Refining an antibody against a fungal ABM domain

A protein surface that mixes oily and charged side chains poses a double problem. A binder must cover the nonpolar patches closely, yet compensate every polar group that it cuts off from water. The site considered here, on an ABM domain-containing protein from Venturiales, is such a mixture, spread over helices, strands and loops.

The binder is an antibody Fv. No design was made or tested, and all structures and outcomes are computed.

Target sequence: MAETEAVTLIAILSPKPGKKERVIELMKKIVDGVIANEMGALQYEMFEDINTQEICFVEKYADGAAQKLHENTAYFTESIGALVKEDLLSKDYELRFLKTTAGFHVRS

Starting design: VH: QVQLQQSGPELVKPGASVKISCKASGYNFTNSYINWVKQRPGQGLEWIGRIWPYYDSANYSEKFKGKATLTADKSSSTAYMHLSSLTSVDSAVYFCARPKGFWGFYLILHYWGQGTSVTVSS VL: DILLTQSPAILSVSPGERVSLSCRASQSTDGFVHWYQQRTNGSPRPLIKYASRLLSGIPSRFSGSGSGTDFTLNINSVESEDIADYFCQQTYQWPLTFGAGTKLELK

Predicted complex (target, then binder):
């Protein structure tokens, strides 16, 4: 059911003091891989919170298979592996699955 | 407080089936995999598989394909493991466990249920 | 599958002794090896993540080391409450695998 439906999620990473640029560096490798290889990723944007050290992602996938594929790519697993092994986060990252209730993504 | 509460002990006959539950509380049930682990006396721990509750979608160790079926009920925040065609080698304690975080690999299994004993008697 | 071989299978010790428990992987795990303690009739308790990082609330007499394929759990001075089974686990790749364990017992 959910596996065949579009998937929208946000992820929030909280870098340790002094580690934000390293987190961004590792996450950019993932972004580059998604741009180049994942046609099923309909939205994949990395944001920095204006007021905090947090890094936020807005992600949309055509279906659950595309989202699961994303987590199994070499560039994803390599960057996530480095992120956790280097102990770069002050707390566990947050992942929130979302259901679109109202609004639009791009004004056409 | 994160808690994983498992169903009680099972005594079953060879050839029967059993369904073990793992009720989660203290976190958003859809945000983490539930892993299942088998422990026979003296045999250590064996990873059976995991379920992603958001998708109700499971991955299995090859050894347990055809033996275990994992499901999740989001409305009750409960994961289930069904074991079929039971034999004496299936007598074990079964644990549900989850990492602290979302990723299905790299992370240590931080939270564990209390275990469910299954005894297959002739 | 990545096989984890633990040795010794049983280790008999007296309180105050220093012990080292071995975990060897059949191939590289990139340091994604973790250690658990399990007391009789208990659930596994995480001790050490990523080979060497001690989890919160775990006594400092526990430490971990290793890289590549060889990993070690050390208990600097064994206490009676440390009598338990100890398991290593890898989370580098599917399927997740555990070692068979080392039983730590009193002499």
């Amino acid at each position: 059911m959910a596996e065949t439906e579009a998937v929208t999620l946000i992820a929030i990473l909280s870098p340790k003091p002094g580690k934000k640029e390293r987190v961004i560096e590792l996450m950019k490798k993932i972004v580059d891989g998604v741009i180049a290889n994942e046609m099923g990723a309909l939205q994949y944007e990395m944001f920095e919170d204006i007021n905090t050290q947090e890094i936020c992602f807005v992600e949309k996938y055509a279906d659950g298979a595309a989202q699961k594929l994303h987590e199994n790519t070499a560039y994803f697993t390599e960057s996530i592996g480095a992120l956790v092994k280097e102990d770069l986060l002050s707390k566990d990252y947050e992942l929130r699955f979302l259901k679109t209730t109202a609004g639009f993504h791009v004004r056409s | 407080q994160v808690q994983l509460q498992q169903s009680g002990p099972e005594l079953v006959k060879p050839g029967a089936s059993v369904k073990i539950s793992c009720k989660a509380s203290g976190y958003n049930f859809t945000n983490s995999y539930i892993n299942w682990v088998k422990q026979r006396p003296g045999q250590g721990l064996e990873w059976i598989g995991r379920i992603w509750p958001y998708y109700d979608s499971a991955n299995y160790s090859e050894k347990f394909k055809g033996k275990a079926t994992l499901t999740a009920d989001k409305s009750s925040s409960t994961a289930y493991m069904h074991l079929s065609s039971l034999t004496s080698v299936d007598s074990a304690v079964y644990f549900c466990a989850r990492p602290k975080g979302f990723w299905g690999f790299y992370l240590i299994l931080h939270y564990w249920g209390q275990g469910t004993s299954v005894t297959v008697s002739s | 599958d990545i096989l984890l071989t633990q040795s010794p299978a049983i280790l008999s010790v007296s309180p105050g002794e220093r012990v080292s428990l071995s975990c060897r992987a059949s191939q590289s795990t990139d340091g994604f090896v973790h250690w658990y303690q399990q007391r009789t009739n208990g659930s596994p308790r995480p001790l050490i993540k990523y080979a060497s990082r001690l989890l919160s609330g775990i006594p400092s007499r526990f430490s971990g080391s290793g890289s590549g394929t060889d990993f070690t759990l050390n208990i600097n001075s064994v206490e009676s409450e440390d009598i338990a089974d100890y398991f290593c686990q890898q989370t580098y790749q599917w399927p997740l695998t555990f070692g068979a364990g080392t039983k730590l017992e009193l002499k």

Antibody residues are marked HC for the heavy chain or LC for the light chain, and unmarked residues belong to the target. Numbering is sequential along each chain. Each round alters the working design, the best so far, and is judged against it.

Round 1 tries HC Lys100→Ser/Trp103→Ser/Phe105→Leu. The lysine grazes Asp92, and the phenylalanine rests on Thr77. The tryptophan lies against Phe76, Ile80, Leu83, Val84 and Tyr93, hydrogen bonding to the last. After these changes, the binder is predicted to show a large loss in affinity, and they are dropped. HC Ser103 keeps only Tyr93, while HC Leu105 reaches Phe76 and Ile80. Uncovering the hydrophobic patch is a likely cost, though the three changes cannot be separated.

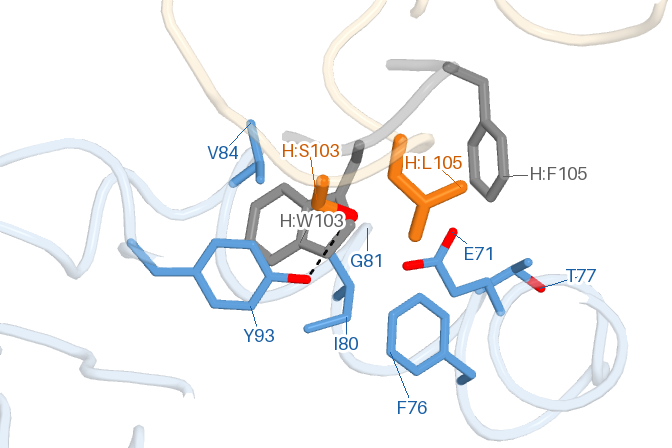
HC Trp103→Ser/Phe105→Leu near Phe76, Ile80 and Tyr93, with old side chains gray, new ones orange and target residues blue. Here and below, any dashes link polar atoms that lie close in one sampled model; the description keeps to bonds found in a majority of the models.

Round 2 makes HC Phe102→His in CDR-H3, where the phenyl ring touches Tyr93 and Leu95. Should it be adopted, the target is expected to be held more tightly, so it enters the working design. Histidine keeps both contacts and also meets Glu71, forming a hydrogen bond. A polar ring probably suits this border between nonpolar surface and an acid.

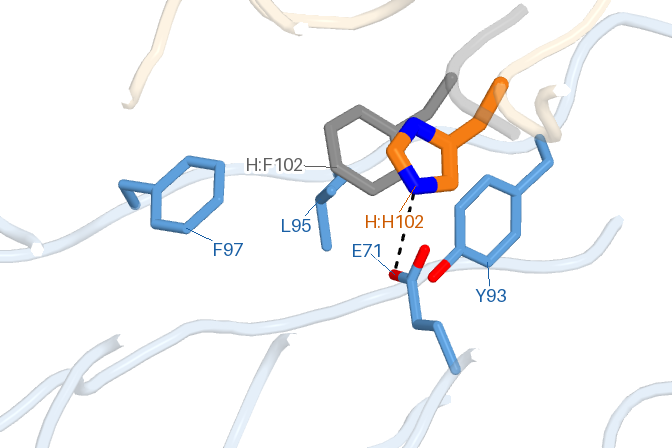
HC Phe102→His with Glu71, Tyr93 and Leu95.

Round 3 tests HC Phe105→Ser, replacing the ring that rests on Thr77. Carrying serine, the binder forms a modelled interaction that roughly matches that of the working design, which stays as it is. Serine makes no lasting contact, suggesting that the ring contributes little.

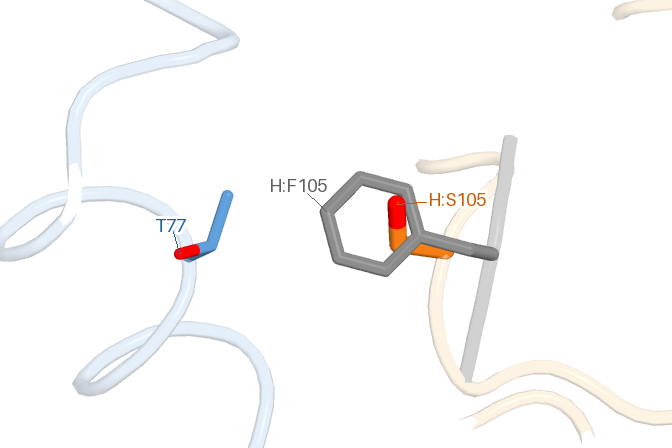
HC Phe105→Ser beside Thr77.

Round 4 introduces HC Tyr106→Lys. The tyrosine lies along Thr77 and Gly81 and hydrogen bonds to the Thr77 backbone. By the model's reckoning, the variant is a stronger binder, and it is carried forward. Lysine touches the same residues without the hydrogen bond, while HC Asn31 gains contact with Phe97 and HC Ser57 with Lys68. These shifts do not clearly explain the gain.

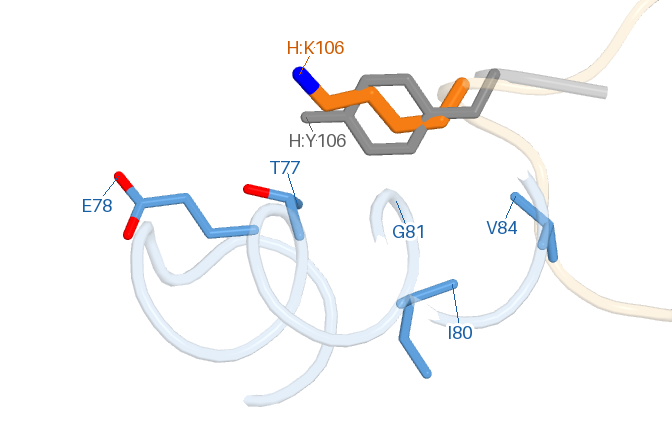
HC Tyr106→Lys with Thr77, Glu78 and Gly81.

Round 5 combines HC Tyr54→Arg/HC Lys100→Ser/LC Arg53→Gln. The tyrosine touches Phe97 and the lysine Asp92, while LC Arg53 pairs with Asp87 and hydrogen bonds to the backbone of Val84 and Lys85. After these changes, the binder shows a predicted gain in affinity, and all three are kept. HC Arg54 still touches Phe97, HC Ser100 has no stable partner, and LC Gln53 retains only the Lys85 backbone bond. HC Asn31 and HC Trp52 also leave Phe97. The thinner contacts do not account for the result, and no single change can take the credit.

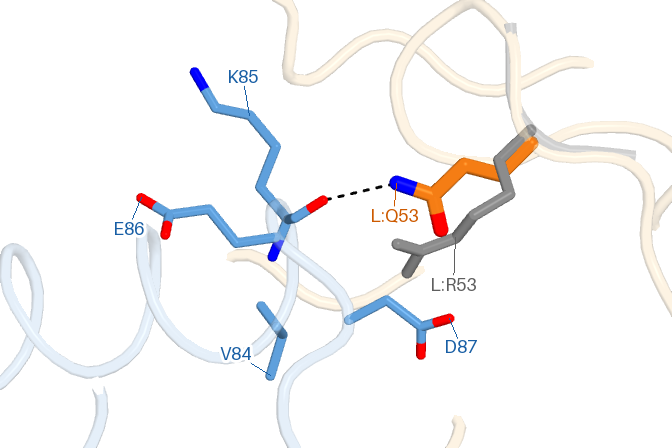
LC Arg53→Gln with Val84, Lys85 and Asp87.

Round 6 tries LC Tyr50→Asn in CDR-L2, where the ring covers Val84 and Lys85. Should it be adopted, the target is predicted to be held more weakly, so tyrosine stays. Asparagine only brushes those residues, and a hydrogen bond that the working design makes from HC Arg50 to Asn72 disappears. The short amide probably cannot replace the ring's broad face.

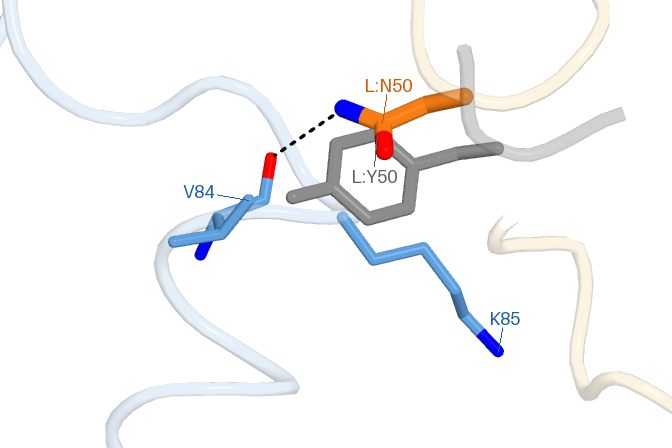
LC Tyr50→Asn beside Val84 and Lys85.

Round 7 revisits the contact with Thr77 through HC Phe105→Trp. Carrying tryptophan, the binder forms a weaker computed interaction, and the change is discarded. The new ring hardly reaches Thr77, and although HC Trp103 gains a hydrogen bond to Tyr93, HC Arg50 loses its bond to Asn72. Since serine is tolerated here, extra bulk may be unsettling the surrounding interface.

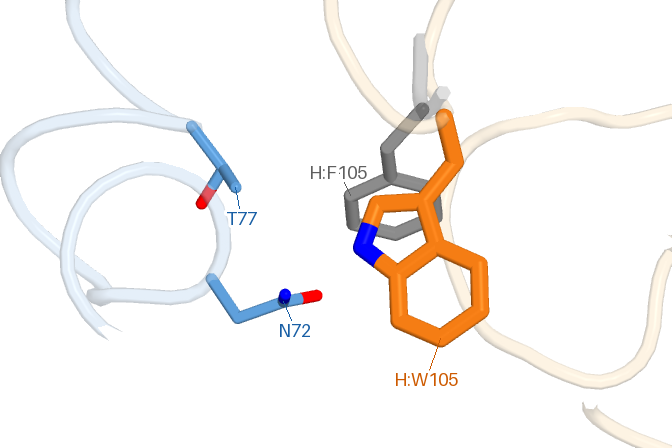
HC Phe105→Trp with Asn72 and Thr77.

Round 8 makes LC Phe32→Tyr in CDR-L1, against Gly81 and Lys85. By the model's reckoning, the variant is about as good a binder as the working design, and it is not taken up. Tyrosine preserves the packing and adds hydrogen bonds to the backbone of Gly81 and Ala82. These may only repay the cost of taking the hydroxyl out of water.

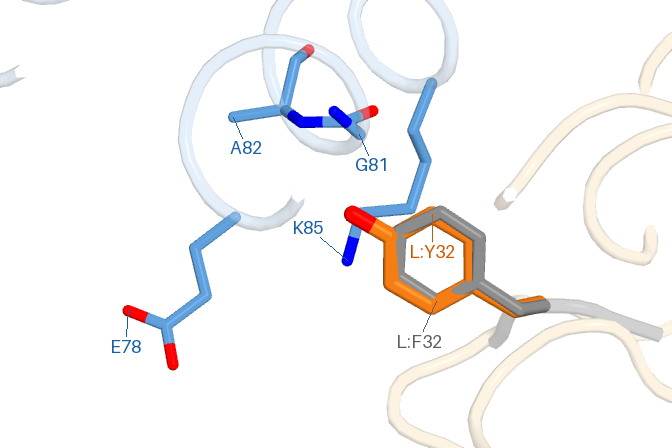
LC Phe32→Tyr with Gly81, Ala82 and Lys85.

Round 9 tests LC Asp30→Glu. The aspartate forms a salt bridge with Lys85 and also hydrogen bonds to it through its own backbone. After the change, predicted affinity is about level, and aspartate remains. Glutamate keeps only the backbone bond, so the salt bridge seems to be worth little.

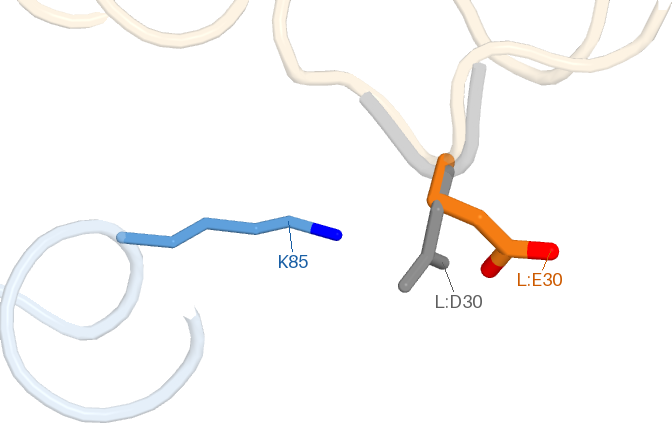
LC Asp30→Glu beside Lys85.

Round 10 combines HC His102→Phe/Trp103→Ile/Lys106→Arg. The histidine engages Glu71, Tyr93 and Leu95, the tryptophan covers the hydrophobic patch, and the lysine now touches just Gly81. Should the set be adopted, the target is expected to be held more weakly, so it is set aside. HC Phe102 lies on Asp92 and Tyr93 with no bond to Glu71, HC Ile103 leaves the patch for Glu71, and the bond to Asn72 goes. HC Arg106 touches Thr77 and pairs with Glu78, apparently too little to offset the combined losses.

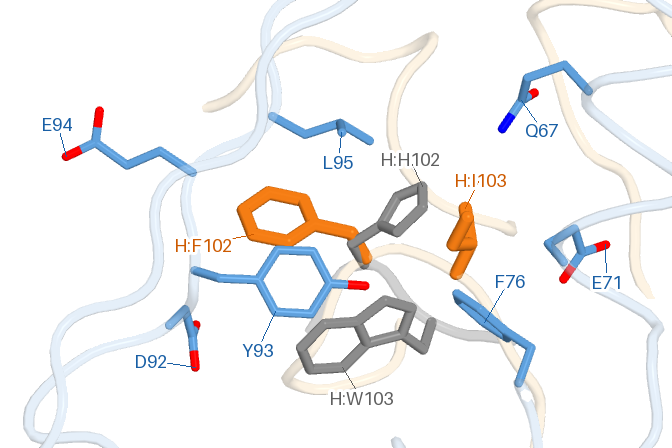
HC His102→Phe/Trp103→Ile with Glu71, Phe76, Asp92 and Tyr93.

Round 11 introduces HC Tyr55→Asp in CDR-H2. The tyrosine sits against Glu3, Gly64 and Lys68 and hydrogen bonds to Gln67. Carrying aspartate, the binder forms a weaker modelled interaction, and tyrosine is retained. A salt bridge to Lys68 replaces those contacts. Elsewhere, HC His102 trades its Glu71 bond for bonds to Asp92 and Tyr93, HC Trp52 trades Glu71 for Phe97, and the Asn72 bond is lost. A charge pair is probably a poor substitute for a well-seated ring.

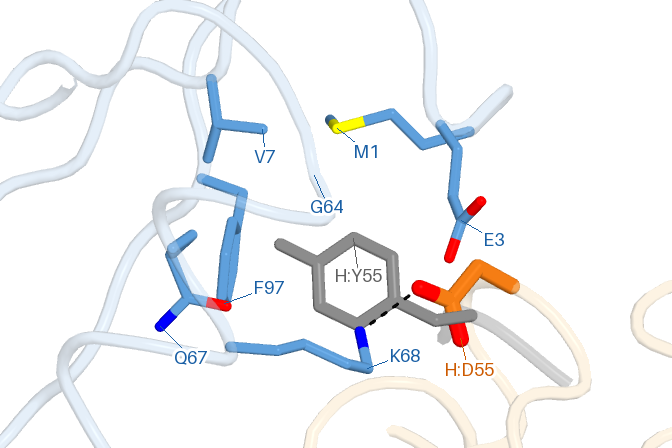
HC Tyr55→Asp with Glu3, Gly64, Gln67 and Lys68.

Round 12 tries HC Phe105→Thr, again opposite Thr77. By the model's reckoning, the variant binds about as well as the working design, which is unchanged. Threonine maintains the contact, though HC Trp103 slips off Leu83. This supports the view that an aromatic ring is optional at HC position 105.

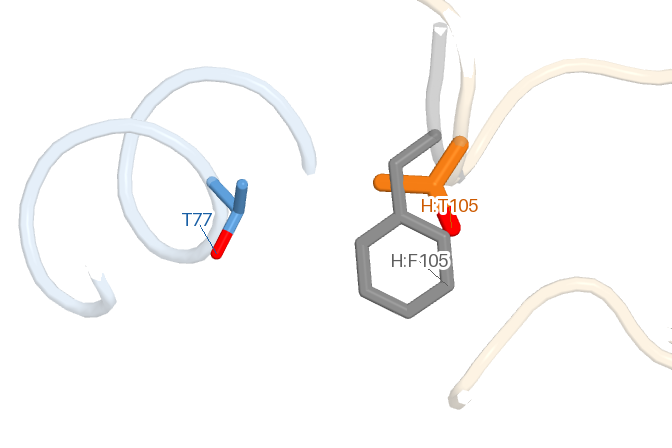
HC Phe105→Thr beside Thr77.

Round 13 joins HC Tyr55→His/HC Phe105→Leu/LC Phe32→Asp. The tyrosine meets Glu3, Gly64, Gln67 and Lys68, HC Phe105 meets Thr77, and LC Phe32 covers Gly81 and Lys85. After these changes, the binder shows a large computed loss in affinity, and none is kept. HC His55 hydrogen bonds to Glu3 and Gln67, HC Leu105 adds Ile80, and LC Asp32 exchanges its packing for a salt bridge to Lys85. Contacts with Glu71, Asn72 and Leu83 are lost elsewhere, while others form with Asp87 and Leu95. Removing the LC ring is a plausible cause, but it is not tested alone.

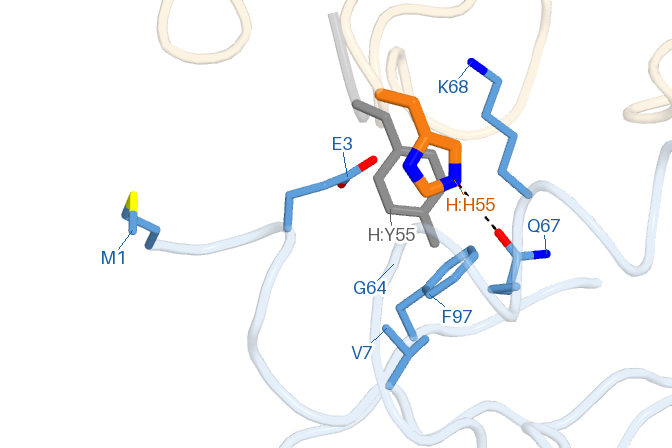
HC Tyr55→His with Glu3, Gly64, Gln67 and Lys68.

Round 14 makes HC Leu107→Asp, where leucine leans on Val84. Should it be adopted, the target is predicted to be held far more weakly, so leucine stays. Aspartate finds no steady partner. HC Trp103 gains a backbone bond to Tyr93 but loses Val84, and the Asn72 bond breaks. An unpaired charge beside nonpolar surface is probably costly in itself and disruptive to its neighbours.

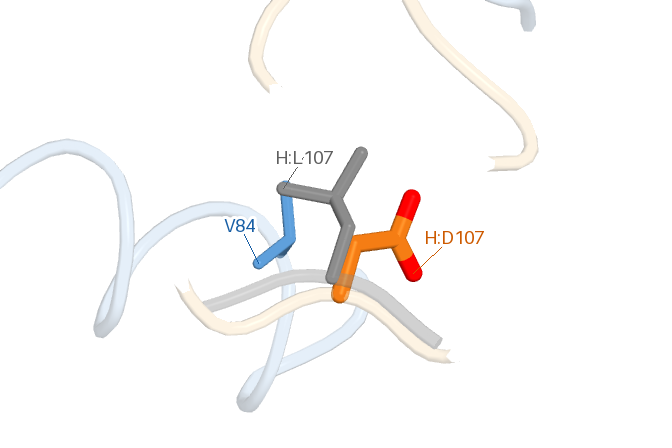
HC Leu107→Asp beside Val84.

Round 15 tests HC Trp103→Phe on the patch of Phe76, Ile80, Leu83, Val84 and Tyr93. Carrying phenylalanine, the binder forms a predicted interaction about equal to that of the working design, and tryptophan is left in place. The smaller ring still reaches Phe76, Ile80 and Tyr93, which may be the part of the patch that matters most.

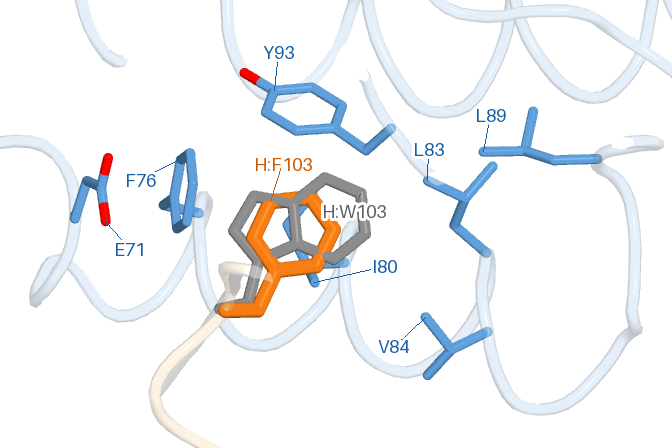
HC Trp103→Phe with Phe76, Ile80, Leu83, Val84 and Tyr93.

The best design overall is the one from round 5, carrying HC Tyr54→Arg/Lys100→Ser/Phe102→His/Tyr106→Lys and LC Arg53→Gln. It is predicted to bind far better than the starting design, and its interface is modelled with confidence.

Final design: VH: QVQLQQSGPELVKPGASVKISCKASGYNFTNSYINWVKQRPGQGLEWIGRIWPRYDSANYSEKFKGKATLTADKSSSTAYMHLSSLTSVDSAVYFCARPSGHWGFKLILHYWGQGTSVTVSS VL: DILLTQSPAILSVSPGERVSLSCRASQSTDGFVHWYQQRTNGSPRPLIKYASQLLSGIPSRFSGSGSGTDFTLNINSVESEDIADYFCQQTYQWPLTFGAGTKLELK

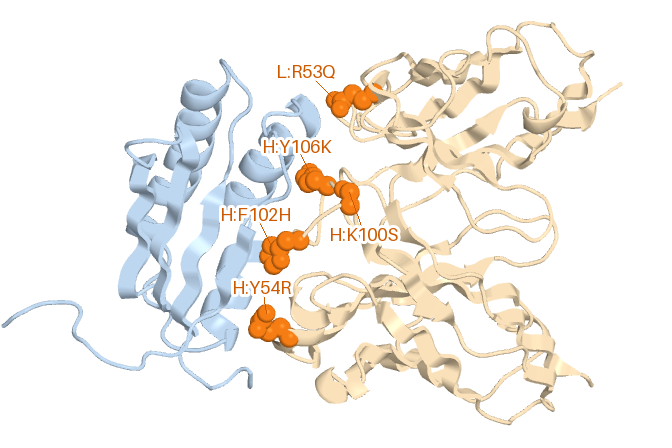
The whole final complex, with the target pale blue, the binder pale orange and side chains that differ from the start as orange spheres.

For this target, the predictions favor nonpolar cover over the surface around Phe76, Ile80, Val84 and Tyr93. That means tryptophan or phenylalanine at HC position 103, supported by HC Leu107 and LC Tyr50, with phenylalanine or tyrosine at LC position 32. On the more polar side, they favor rings that both pack and hydrogen bond: HC His102 at Glu71 and HC Tyr55 at Gln67. Lysine is preferred to tyrosine at HC position 106, while HC position 105 accepts serine, threonine or phenylalanine but fares worse with tryptophan.

The predictions argue against replacing the main packing residues with short polar or acidic ones, even when a salt bridge results. They also favor preserving the bond from HC Arg50 to Asn72, whose loss often accompanies weaker predicted binding, though it may be a symptom rather than a cause.